Side-chain replacements in a nanobody designed against SoxX

The target was the sulfur oxidation c-type cytochrome SoxX from Pseudomonadota.

Target sequence: MMLKKSLVLTAVACLGLPMVSMAEEPPIEAYKAWTATKDHTIWAPLGGLKGDPAKGRKLAIASAKGNCLACHELPIPEEGFHGEVGPNLSGLASRYTEGEIRMRIVDIQVLNPASLMPPMYKNPAELKNVAKKYVGRTILTAQEVEDVVAYLMTLK

Starting nanobody, numbered sequentially along the chain: QVQLVESGGGLVQAGGSLRLSCAASGFTFKPYLFAWYRQAPGKEREWVAAIMRFSPFSRYADSVKGRFTISRDNAKNTVYLQMNSLKPEDTAVYYCNVWTYDGGGPEKDYWGQGTQVTVSA

This is the structural model for those sequences.
Amino acid sequence: MMLKKSLVLTAVACLGLPMVSMAEEPPIEAYKAWTATKDHTIWAPLGGLKGDPAKGRKLAIASAKGNCLACHELPIPEEGFHGEVGPNLSGLASRYTEGEIRMRIVDIQVLNPASLMPPMYKNPAELKNVAKKYVGRTILTAQEVEDVVAYLMTLK
Amino acid sequence: QVQLVESGGGLVQAGGSLRLSCAASGFTFKPYLFAWYRQAPGKEREWVAAIMRFSPFSRYADSVKGRFTISRDNAKNTVYLQMNSLKPEDTAVYYCNVWTYDGGGPEKDYWGQGTQVTVSA
Repeated sequence: MMLKKSLVLTAVACLGLPMVSMAEEPPIEAYKAWTATKDHTIWAPLGGLKGDPAKGRKLAIASAKGNCLACHELPIPEEGFHGEVGPNLSGLASRYTEGEIRMRIVDIQVLNPASLMPPMYKNPAELKNVAKKYVGRTILTAQEVEDVVAYLMTLK
Repeated sequence: QVQLVESGGGLVQAGGSLRLSCAASGFTFKPYLFAWYRQAPGKEREWVAAIMRFSPFSRYADSVKGRFTISRDNAKNTVYLQMNSLKPEDTAVYYCNVWTYDGGGPEKDYWGQGTQVTVSA
């Protein structure tokens, strides 16, 4: 009697092992529509959101998010690799306004169709052949765009 | 000063091929992006292809994918556009475009004078 009860408890314990979650898909964020001026400036923050420059700095480093260092030099001396494929972003806020920077992060290909810089906030309805986890999604959320913009605005 | 000189345009029958060249010289700061644009009569200038100077990455407009190939020779500061399976719709003036950053100001681009491509039916 006791041996079969112990085996059942052992089997229940084995069945209690958590399945490895293969995919955690966060809720799809509604796209925050924006308007640019004729001179390609998005002066209003996406969704009225306020950016956090410290979070933006981390996002610029994060390879799964901004990944700016893959192509750009930045004043981030603790990171050993800075790509030089794109322009150096030091002093960026002395060269461009916040709205001009936001436009470039959202979709630089509106300004420069030849750019190979990925649009970080492309409307998902305009995308084709996306990986399943990106269906309905942007590379950065609207908050993450504003965080990166806030960080870049510190580069004088 | 930066100069961009396109060559290789001409008249060709539909289905034919042309190879455009753009020789770049005189830039103070290293360029990072080369592009081809075209402008047909009565139309706005449109982007055709782009390639990065220091990376194999290239992009093409949908209308030319599979028919056009952009390439570069960095030792000669020259970019090429191989145009195969040409169509009458490809008739345009083709312009070379180069982007650089100015070290202390906004990034800036430069344009060549263009080369005419005419594709007859």

All structures and binding outcomes described here were predicted by computation, and none was measured.

The first mutant carried Y32->V in CDR1 and R59->A in CDR2. Predicted affinity fell sharply against the starting design, which remained the template. Binder R59 had hydrogen bonded to the backbone of target P113 and S115 and rested against L116, whereas Y32 had only grazed target V85. The mutant could not be placed reliably on SoxX. Alanine cannot supply arginine's hydrogen bonds, making it the likelier cause.

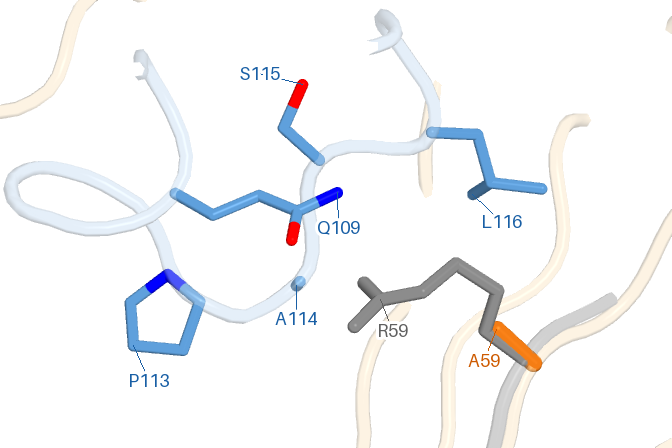
R59->A near target P113, S115 and L116, with the old side chain in gray, the new in orange and target residues in blue. The close-ups each come from a single predicted structure, whose polar contacts are dashed; only those that persist from model to model count as bonds in the text.

Pairing M52->F in CDR2 with P106->V in CDR3 gave a large predicted loss. In the template, M52 lay against target V85 and L116, and P106 against target Y96. No dependable complex emerged for the mutant. A rigid aromatic ring may have fitted poorly where flexible methionine had sat, though removing proline could also have loosened CDR3.

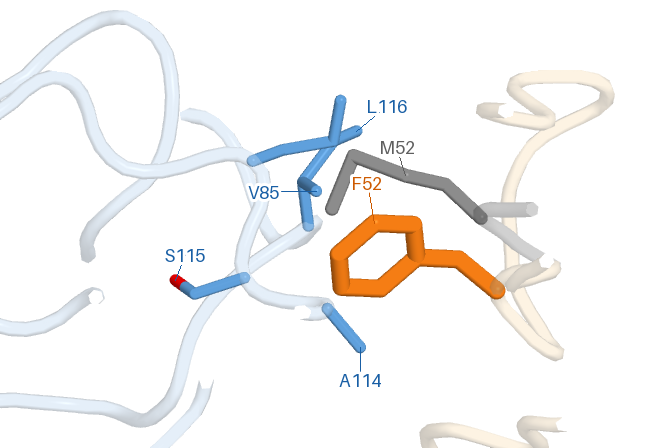
M52->F beside target V85 and L116.

K30->R in CDR1 and D102->T in CDR3 were predicted to be tolerated, and the template was kept. K30 had just brushed target E84, while R30 found no lasting partner, and neither side chain at 102 engaged SoxX steadily. Both positions appeared peripheral.

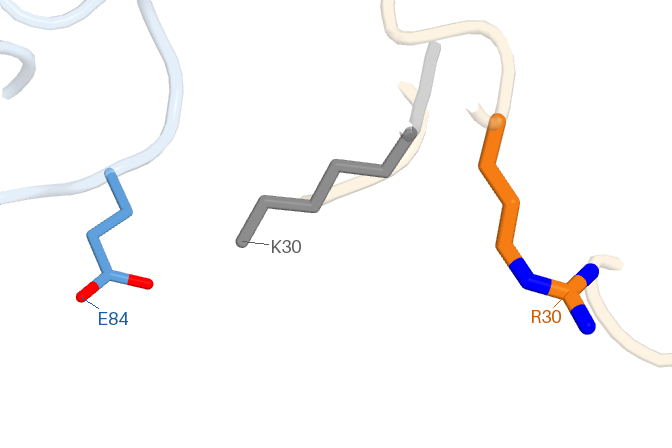
K30->R near target E84.

With the CDR1 replacements Y32->Q and A35->Y, predicted affinity fell steeply. Y32 and A35 had been in marginal contact with target V85 and A114, respectively, and the mutant had no convincing binding mode. A light contact need not mean spare room: binder L33, W47 and A50 already surrounded target A114, so a tyrosine at 35 may have crowded it out.

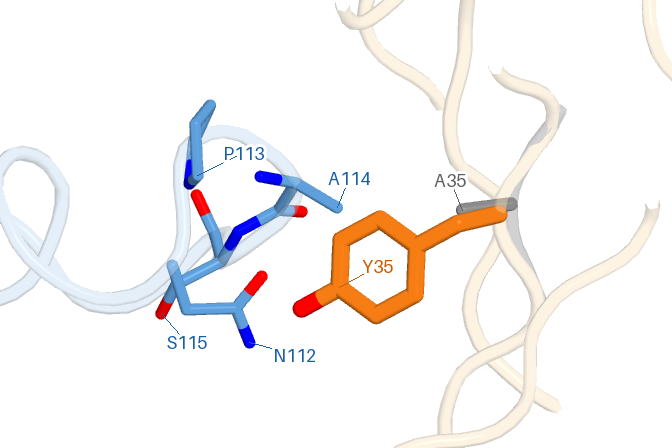
A35->Y overlaid on the template's pose, with target N112 to S115.

The next mutant combined Y32->K in CDR1 with A50->E in CDR2 and was predicted to be severely damaging. Its position on SoxX was uncertain. Both replacements put charge beside nonpolar target residues, at the edge of V85 and directly against A114, where A50 had sat. Burying glutamate without a compensating partner is costly, which could explain the loss.

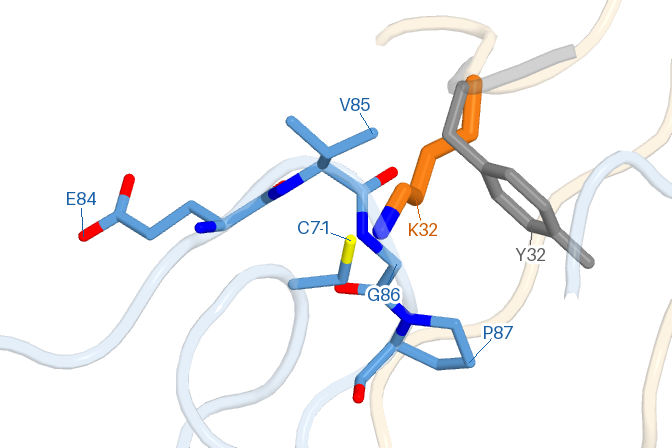
Y32->K overlaid on the template's pose, with target C71 and E84 to P87.

S58->I in CDR2 and Y101->H in CDR3 produced a large predicted loss. Binder position 58 skimmed target L116 before and after. Y101, however, had lain across target G86 and P87, and histidine held no steady contact. The smaller, more polar ring probably covered this loop less well, although a cost from isoleucine could not be excluded.

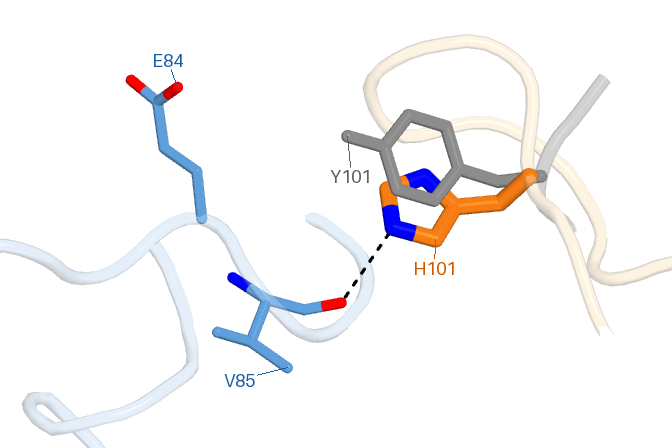
Y101->H near target E84 and V85, with the template overlaid on the mutant's pose.

When W99->Q and P106->R were made together in CDR3, predicted affinity rose, and this mutant became the template. W99 had simply leaned on target N112, whereas Q99 hydrogen bonded to it, a natural pairing of polar residues. R106 preserved the contact with target Y96 and added a hydrogen bond to the R95 backbone and a salt bridge to E100, despite lying near the target's positive R104.

Elsewhere, binder E107 gained a salt bridge to target R104, binder R59 a hydrogen bond to target Q109, and framework Y37 a contact with target A114. Better polar matching plausibly lay behind the gain, but neither replacement could be credited alone.

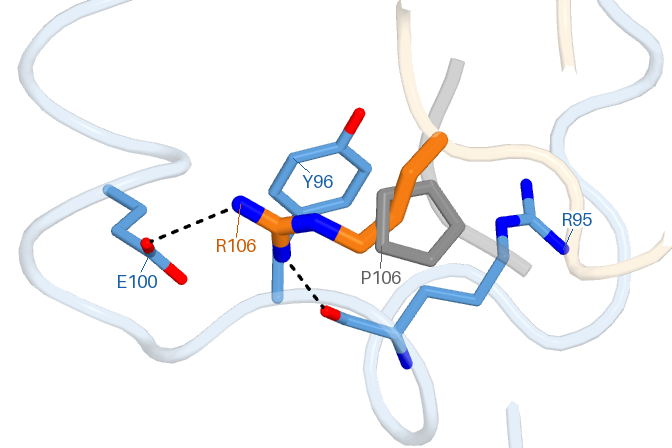
P106->R with target R95, Y96 and E100.

On this template, the CDR2 pair M52->I and R59->Q was predicted to be highly damaging. No reliable pose remained. Glutamine is shorter than arginine and uncharged, so it may have failed to sustain the bonds to target Q109, P113 and S115. Isoleucine, branched close to the backbone, might also have sat awkwardly against target V85 and L116.

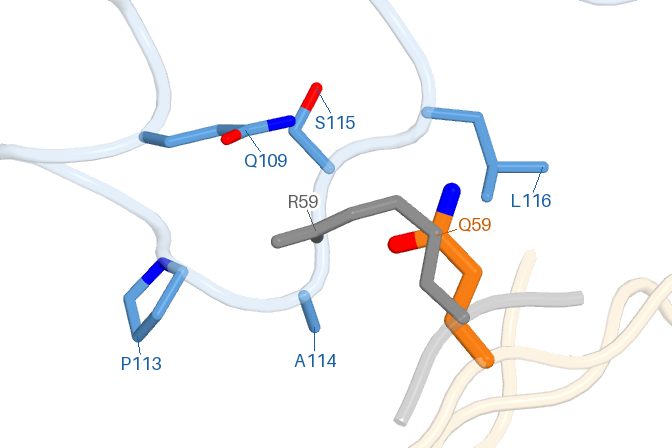
R59->Q with target Q109 and P113 to L116.

A large predicted loss followed L33->P in CDR1 and F57->Y in CDR2. L33 had pressed against target A114, but proline merely grazed target L116, as did either ring at 57. New contacts from binder P31 to target V85 and from binder Y37 to target P113 did not compensate. Proline likely removed part of the nonpolar wall around A114 and may have strained the binder's backbone.

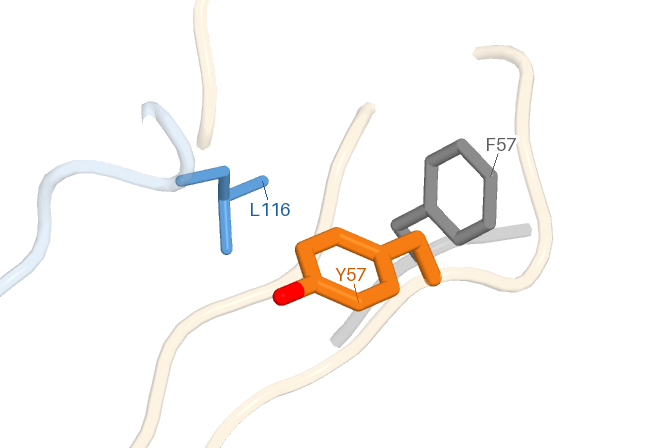
F57->Y beside target L116.

Y101->M and G105->Q in CDR3 left predicted affinity about level and were not carried forward. Methionine retained the contact with target P87 and also reached Y96, while Q105 kept glycine's backbone hydrogen bond to target R95. Binder Y32 and S55 picked up contacts with target P87 and V85, respectively. Set beside the histidine mutant, this suggested that nonpolar coverage mattered more at 101 than a ring.

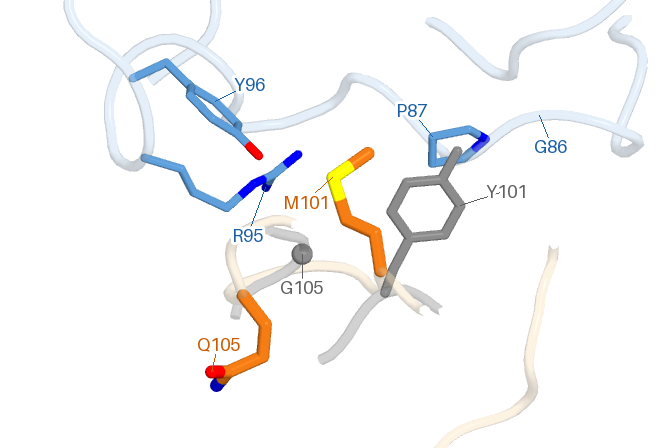
Y101->M and G105->Q with target G86, P87, R95 and Y96.

For S58->T in CDR2 with G105->R in CDR3, predicted affinity fell. Position 58 stayed at the fringe of target L116, but position 105 lost its backbone hydrogen bond to target R95, and binder R59 lost its bond to target Q109. Since glutamine had been accepted at 105, repulsion between the new arginine and R95 seemed a better explanation than a need for glycine.

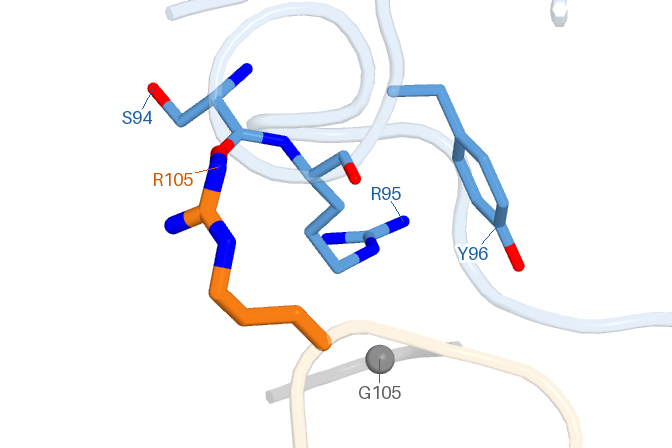
G105->R near target S94, R95 and Y96, with the template overlaid on the mutant's pose.

A35->I in CDR1 and M52->Q in CDR2 brought a heavy predicted loss, with no trustworthy arrangement of the two proteins. Isoleucine added bulk where alanine had just reached target A114, and glutamine offered a polar amide where methionine had met target V85 and L116. Either mismatch might have sufficed.

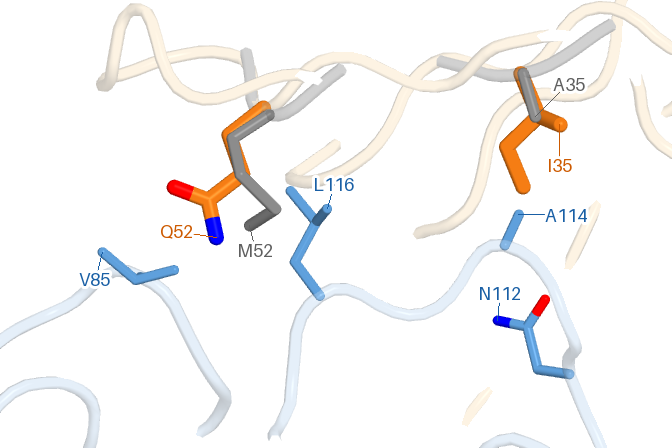
M52->Q and A35->I with target V85, N112, A114 and L116.

The mutant with F57->Q in CDR2 and R106->Y in CDR3 was predicted to be tolerated, without displacing the template. Q57 stayed in slight contact with target L116. Y106 lay against target R95, giving up arginine's hydrogen bond there and its contacts with Y96 and E100, while binder E107 lost its backbone bond to target Y96. The salt bridge to E100 thus appeared dispensable, perhaps because aromatic packing made up for it.

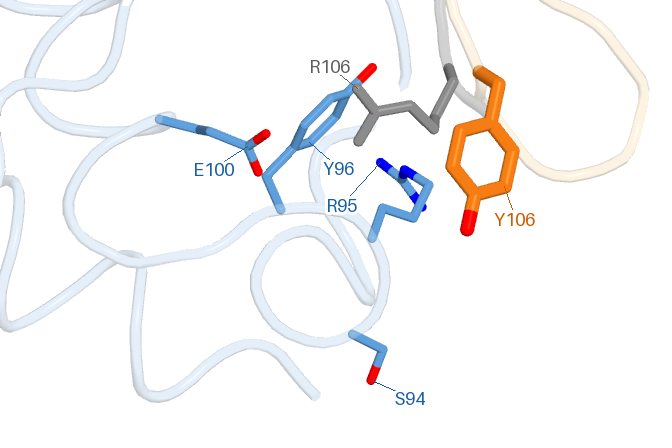
R106->Y with target R95, Y96 and E100.

After R59->L in CDR2 and G105->S in CDR3, predicted affinity fell drastically, and the complex could not be modelled with confidence. Serine could in principle have kept the backbone bond to target R95, but leucine's side chain cannot hydrogen bond to target Q109, P113 or S115. Every mutant lacking R59 had fared badly, which pointed to that arginine even though it was never replaced alone.

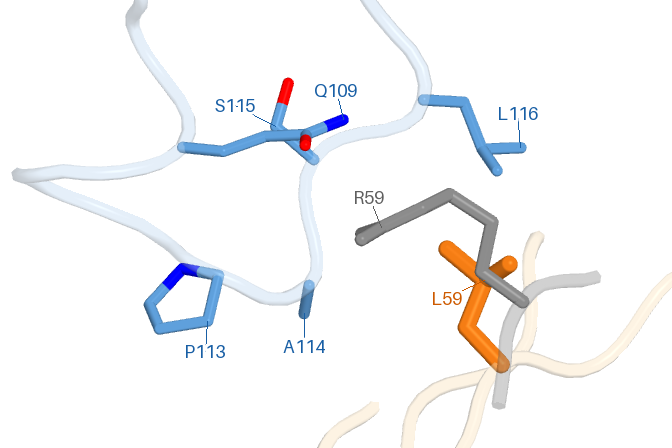
R59->L with target Q109 and P113 to L116.

The neighboring CDR3 replacements R106->W and E107->H made little difference to predicted affinity, so the template stood. Tryptophan spread over target R95 and Y96, while histidine only brushed target Y96 and N112. The salt bridges to target E100 and R104 disappeared, along with these positions' hydrogen bonds. Exposed polar contacts compete with water and can be worth little overall, so a broad ring may have offset their loss.

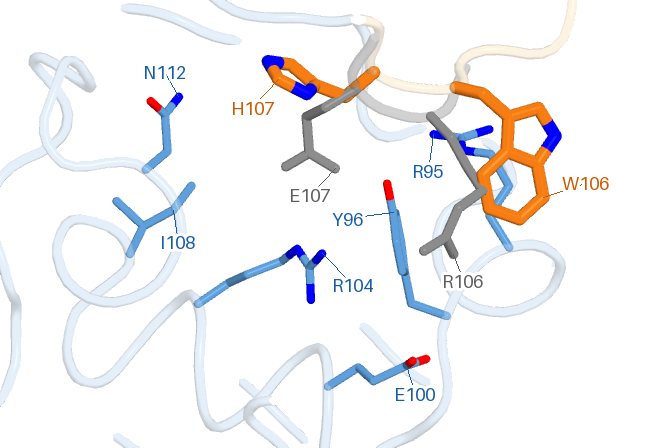
R106->W and E107->H with target R95, Y96, E100, R104 and N112.

A50->F and F57->Y, both in CDR2, were predicted to be very damaging. The mutant had no well-defined position on SoxX. A50 had sat directly against target A114, where phenylalanine probably left too little room. F57 had only skirted target L116, but tyrosine there had now appeared in two poor mutants and could not be cleared.

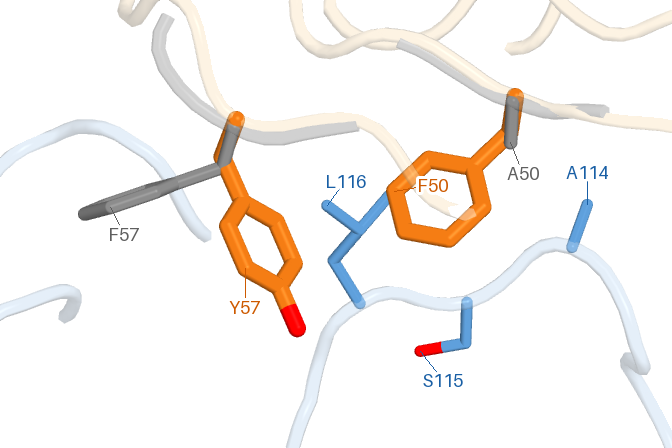
A50->F and F57->Y overlaid on the template's pose, with target A114, S115 and L116.

M52->L and F57->L, both in CDR2, gave a predicted gain, and this mutant became the template. L52 met target V85 and L116 as methionine had, and L57 remained at the margin of L116, so the contacts did not explain the improvement. Leucine may have offered a similar nonpolar surface at 52 with less flexibility, but the two replacements were not separated.

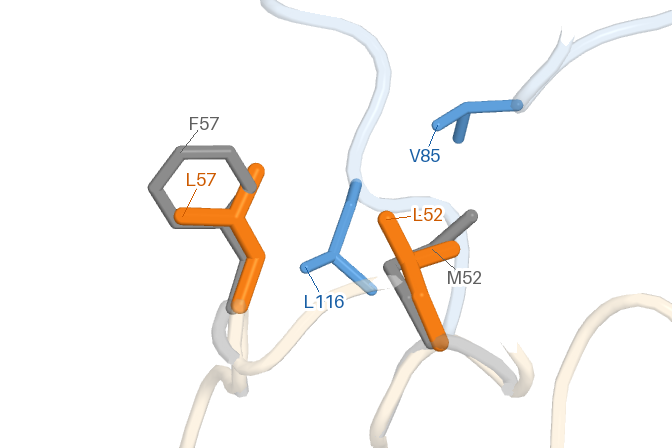
M52->L and F57->L with target V85 and L116.

That mutant was the best design overall. It carried M52->L, F57->L, W99->Q and P106->R, with a confidently modelled interface and a large predicted gain over the start.

Final sequence: QVQLVESGGGLVQAGGSLRLSCAASGFTFKPYLFAWYRQAPGKEREWVAAILRFSPLSRYADSVKGRFTISRDNAKNTVYLQMNSLKPEDTAVYYCNVQTYDGGGREKDYWGQGTQVTVSA

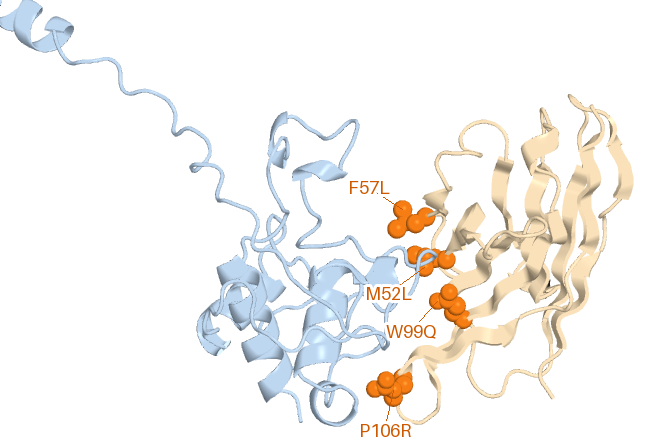
The whole final complex, with SoxX in pale blue, the nanobody in pale orange and side chains that differ from the start as orange spheres.

The predictions favored a binder that held the target's N112 to L116 loop closely. Binder L33, Y37, W47 and A50 formed a nonpolar cradle for target A114, with alanine preferred at both 35 and 50. Arginine at binder position 59 bonded to the loop's backbone and to target Q109, and glutamine at 99 suited target N112. Leucine or methionine at 52 matched target V85 and L116, with leucines at both 52 and 57 faring best.

Along CDR3, the predictions favored tyrosine or methionine at 101 over target P87, and glycine or glutamine at 105 beside target R95. Binder R106 and E107 complemented target E100 and R104, though a large aromatic residue at 106 served about as well. The choices to avoid, all inferred from paired replacements, were removing R59, adding bulk or charge around target A114, and placing proline at binder position 33, an aromatic, polar or beta-branched residue at 52, histidine at 101 or arginine at 105.